# Varying a nanobody against endoribonuclease YbeY

The target is endoribonuclease YbeY from Actinomycetota.

Target sequence: MIDVEVDNRSGVAVDAAAAVALARRVLAEEGIEQAELGIAFVGPDEIRALKAEHLGVDEATDVLSFPIDGRDELPEGVPRALGDVVVCPQVVGDEWRWPLVHGLLHLLGYGHGREMESRERALLGMTA

Starting nanobody, numbered sequentially along the chain: EVQLVESGGRLVRTGGSLRLSCAASGRTFFILRVGWFRQAPGKEREVVAAIYTIIGRTWHADFVKGRFTISRDNAKNTVYLQMNSLKPEDTAVYYCAARTYDLRTEIRSEYWGQGTQVTVSS

Every structure and effect on binding here is a prediction model's best guess, not a measurement.

## 1. F30W and Y101F

Pairing F30W in CDR1 with Y101F in CDR3 leaves predicted binding about the same. Tryptophan at position 30 only grazes the target's H54, as phenylalanine did. F101 rests against the target's P67 just as the tyrosine did, suggesting that this contact needs no hydroxyl. The starting design remains the parent, the sequence on which the next variant is built.

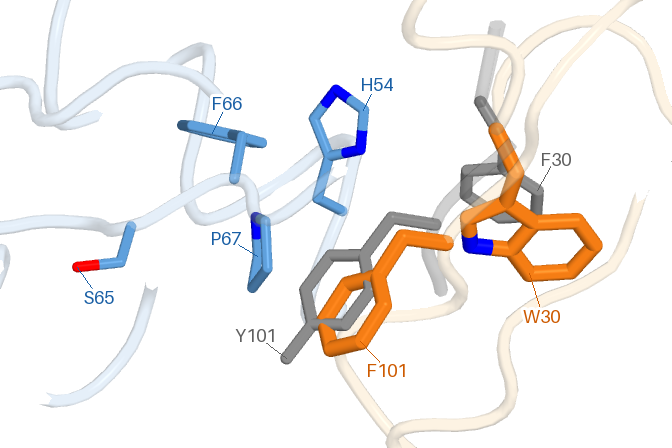
Y101F and F30W near target residues H54, F66 and P67, with old side chains in gray, new ones in orange and the target's residues in blue. The close-ups each come from a single predicted structure, whose polar contacts are dashed; the description keeps to bonds found in a majority of the models.

## 2. F29G and R33L

With F29G and R33L, both in CDR1, the variant ranks level with the parent and is set aside. Glycine gives up the ring that lay against the target's E53 and H54, but makes a backbone hydrogen bond to H54. Leucine keeps R33's contact with the target's I68 while losing its salt bridge to D69. Either the ring and the salt bridge contribute little, or the new hydrogen bond offsets their loss.

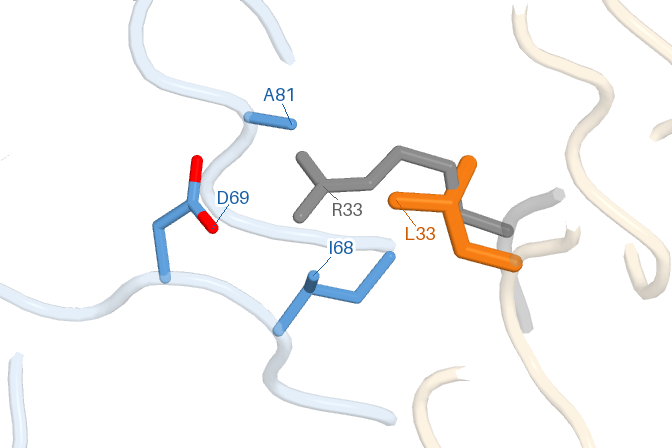
R33L beside the target's I68, D69 and A81.

## 3. R104Y

The CDR3 replacement R104Y is expected to make little difference to affinity, so the parent stays. Arginine leans on the target's L55 and hydrogen-bonds to its backbone. Tyrosine keeps only the packing, while the binder's F30 settles closer to the target's H54. Neither the charge nor the hydrogen bond at position 104 appears essential.

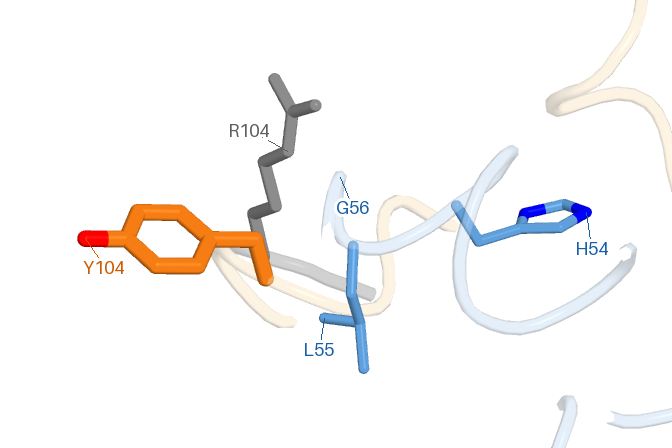
R104Y with target residues H54, L55 and G56.

## 4. L32K

L32K, in CDR1, is predicted to diminish binding. Leucine sits against two hydrophobic target residues, F66 and I68. Lysine retains I68 and finds a hydrogen bond to the target's H54, but loses F66, and several CDR2 contacts shift as well. A charged tip is probably a poor trade for nonpolar coverage here, and the parent keeps L32.

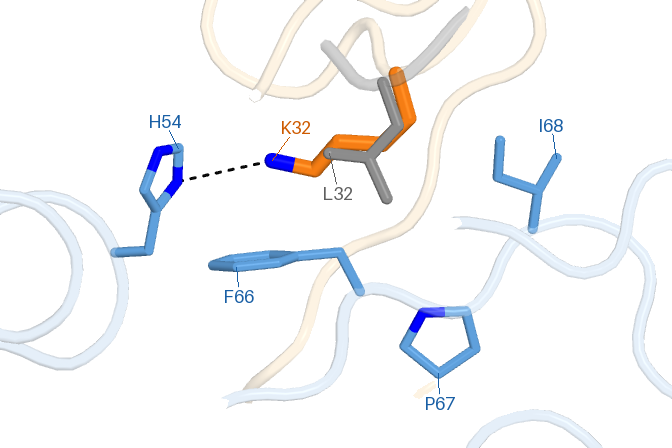
L32K among the target's H54, F66, P67 and I68.

## 5. L103M and R104Q

Two adjacent CDR3 replacements, L103M and R104Q, bring a predicted gain. Methionine preserves leucine's contacts with the target's H54, L55 and F66, and its longer, flexible chain also reaches L64. Glutamine does what arginine did, touching the target's L55 and hydrogen-bonding to its backbone. Nearby, the binder's R108 picks up contact with the target's P67.

Fuller coverage of the hydrophobic patch is a plausible reason, although neither replacement is tested alone. Both go into the new parent.

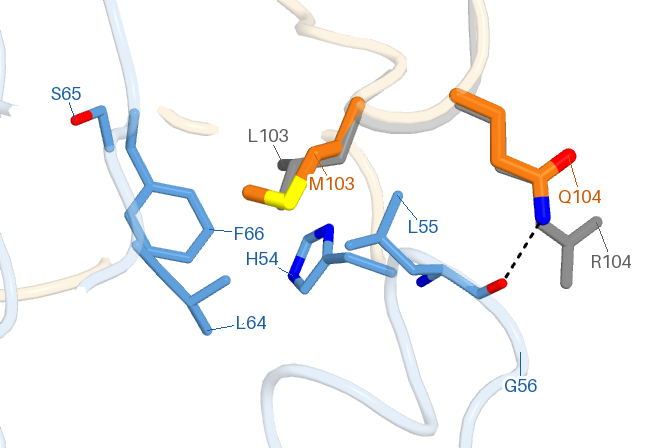
L103M and R104Q with the target's H54, L55, L64 and F66.

## 6. R57S and Y101R

Combining R57S in CDR2 with Y101R in CDR3 ranks far worse, and neither is kept. In the parent, R57 lies against the target's E5 and forms salt bridges with E36 and D84, while Y101 covers the target's P67. The variant cannot be placed reliably on the target, so its contacts are unknown. Serine cannot supply those salt bridges, and arginine at 101 removes a ring from the proline; either could be responsible.

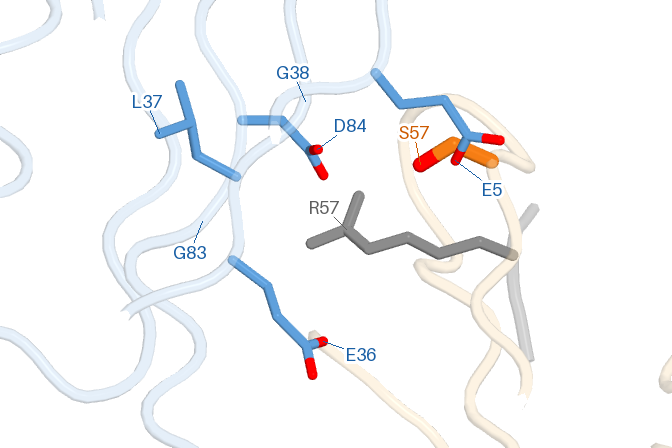
R57S near target residues E5, E36 and D84.

## 7. L32F and R108S

L32F in CDR1 and R108S in CDR3 together cause a large predicted loss, leaving the parent unchanged. R108 normally grips a stretch of the target, touching P67 and I68, hydrogen-bonding to the backbone of I68 and D69, and pairing with the charge of D72.

No trustworthy arrangement of the new complex emerges. Serine is presumably too short to reproduce that network, but phenylalanine at 32 might also crowd the target's F66 and I68.

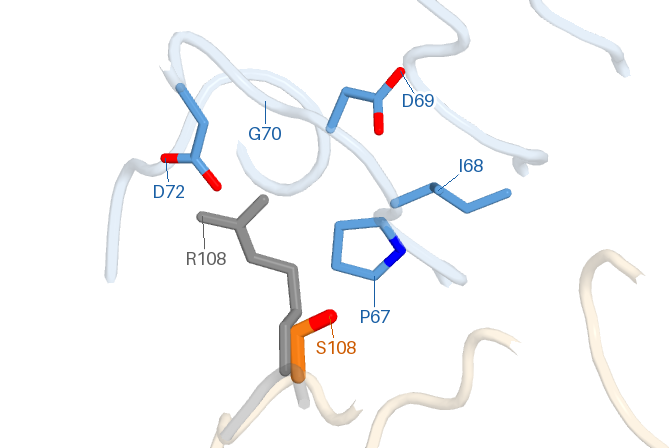
R108S alongside the target's P67, I68, D69 and D72.

## 8. R99F

By the score, R99F in CDR3 is on a par with the parent, which stays. Phenylalanine still touches the target's I68 but gives up arginine's hydrogen bond to that backbone and its salt bridge to D72. The binder's R108 also sheds some contacts. The contacts alone don't explain why this costs so little, though exposed polar interactions often add only modestly because water competes for them.

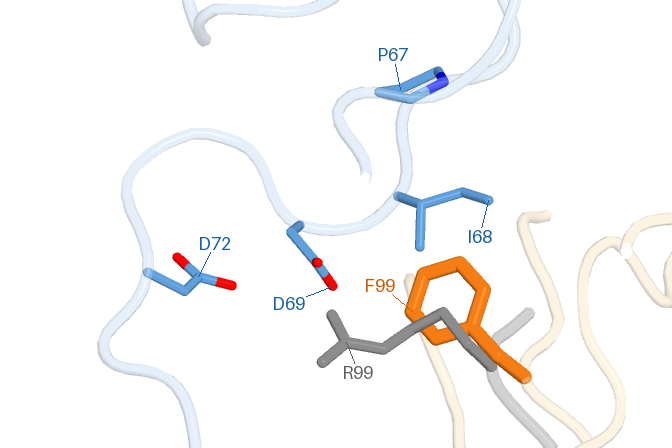
R99F with target residues I68, D69 and D72.

## 9. I55V

I55V, in CDR2, is expected to enhance affinity. In the parent, isoleucine lies across the target's G38, I39 and A40, all on one strand, and touches D84. Valine, one carbon smaller, keeps these partners and also meets the target's E5. Glycine leaves a strand's backbone exposed, and the more compact side chain may sit more snugly on that surface. This variant becomes the parent.

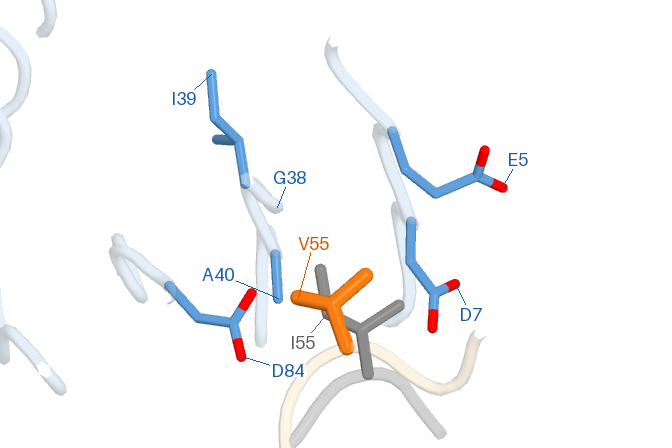
I55V against the target's E5, G38, I39, A40 and D84.

## 10. R57L and E106L

The variant with R57L in CDR2 and E106L in CDR3 is far inferior by the score and is dropped. Leucine at 57 loses the salt bridges to the target's E36 and D84 and only brushes E5. Position 106 goes from faint contact with the target's H106 to no consistent partner. The binder's V47 and V55 also let go of the target's V78 and A40, respectively.

The missing salt bridges are the likelier cause, though E106L could affect the shape of CDR3.

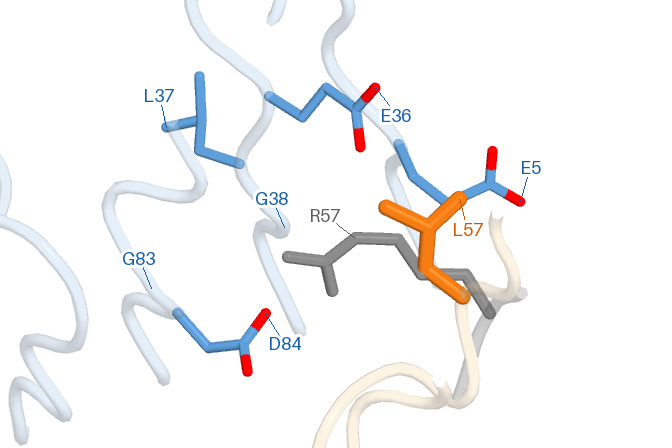
R57L facing the target's E5, E36 and D84.

## 11. F30S

Predicted binding holds steady with F30S in CDR1, and the parent is retained. Phenylalanine only skims the target's E53 and H54, and serine stays in light contact with H54. Since tryptophan is also tolerated in variant 1, side-chain size seems to matter little at this edge of the interface.

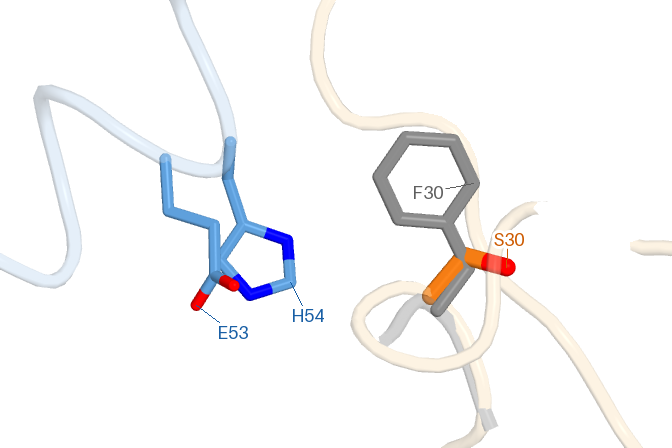
F30S next to target residues E53 and H54.

## 12. Y52H

Y52H, in CDR2, is expected to reduce affinity. Tyrosine fits against the target's I68 and A81, whereas histidine makes only glancing contact with those residues and E36. The smaller, more polar ring probably leaves this nonpolar surface poorly covered. Y52 stays.

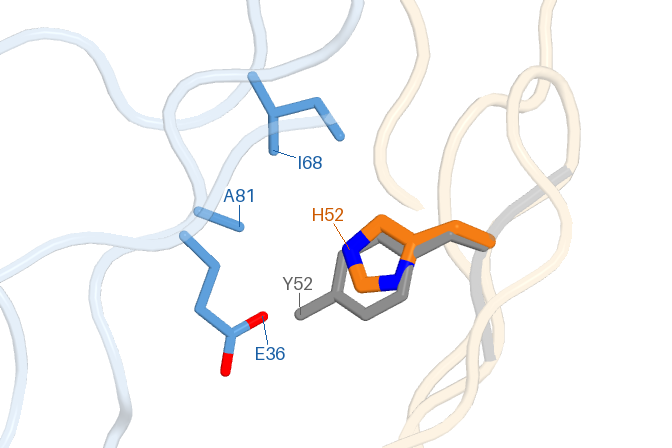
Y52H with the target's E36, I68 and A81.

## 13. M103Q

In CDR3, M103Q is predicted to diminish binding sharply. Glutamine keeps contact with the target's H54 and L55 and adds a hydrogen bond to the backbone of S65, but it loses L64 and F66. The two side chains are similar in length, so polarity is the likely problem: both leucine and methionine reach the target's F66, and a hydrogen bond seems no substitute for that packing. The parent keeps M103.

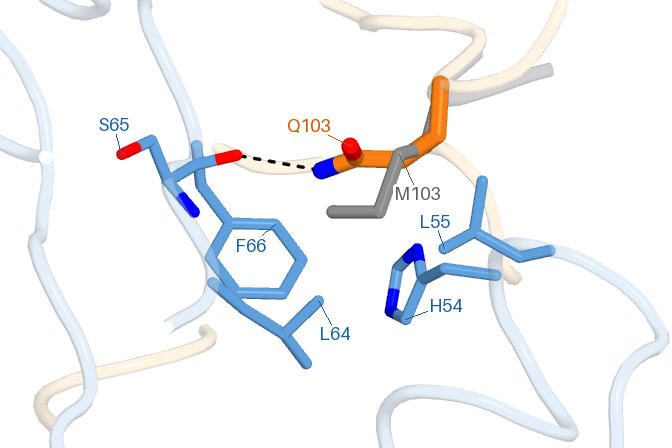
M103Q among target residues H54, L55, L64, S65 and F66.

## 14. R57T and Y101L

A large predicted loss follows from R57T in CDR2 with Y101L in CDR3, so neither is carried forward. The modelled complex is too uncertain to read contacts from. Threonine lacks the reach and charge that R57 offers the target's E36 and D84, and leucine may fit the target's P67 less well than a ring does.

Every variant lacking R57 fares far worse, which strongly implicates it, although each also carries a second replacement.

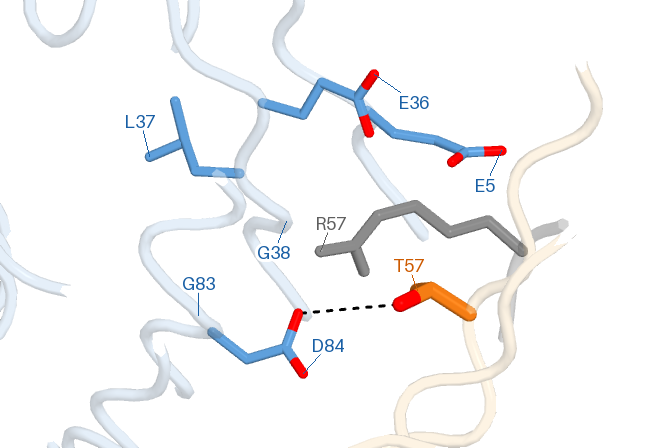
R57T beside the target's E5, E36 and D84.

## 15. F30S and G56P

F30S in CDR1 plus G56P in CDR2 is predicted to boost binding, and both are kept. Serine again just grazes the target's H54. The binder's G56 has no regular partner, while proline lightly touches the target's D7 and R9. Elsewhere, the binder's R99 loses its hydrogen bond to the target's I68 backbone.

Because F30S alone is neutral on the same parent, the gain points to G56P. Such faint contacts hardly explain it; proline may instead steady the loop between the binder's V55 and R57.

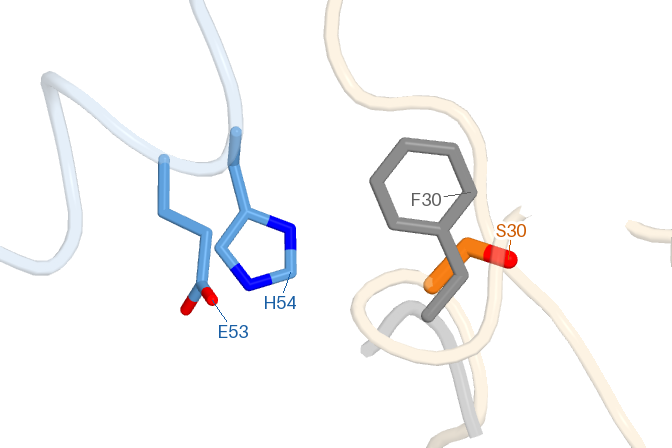
F30S shown with the target's E53 and H54.

## What the predictions favor

Variant 15 is the best design overall and ranks far better than the start. It carries F30S, I55V, G56P, L103M and R104Q, and its interface is predicted with confidence.

Final sequence: EVQLVESGGRLVRTGGSLRLSCAASGRTFSILRVGWFRQAPGKEREVVAAIYTIVPRTWHADFVKGRFTISRDNAKNTVYLQMNSLKPEDTAVYYCAARTYDMQTEIRSEYWGQGTQVTVSS

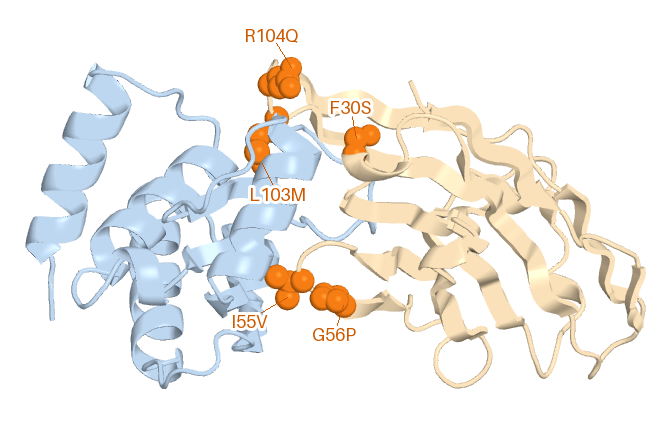
The whole final complex, with the target in pale blue, the binder in pale orange and side chains that differ from the start as orange spheres.

The predictions favor nonpolar cover for the target's L55, L64, F66 and I68. On the binder, that means a flexible hydrophobic residue such as methionine at 103, leucine at 32 and a large ring such as tyrosine at 52. At 101, either tyrosine or phenylalanine suits the target's P67.

In CDR2, they favor a compact valine at 55 against the target's strand, proline at 56, and arginine at 57 to bridge the target's E36 and D84. R108 in CDR3 also looks worth preserving for its hold on the target's backbone and D72, though the evidence for both arginines comes from paired replacements.

Binder positions 29, 30, 33, 99 and 104 tolerate the replacements tried. The changes to avoid are lysine at 32, histidine at 52, glutamine at 103 and short, uncharged residues at 57 or 108. Above all, trading contact with the target's F66 for a new hydrogen bond is a predicted loss both times it occurs.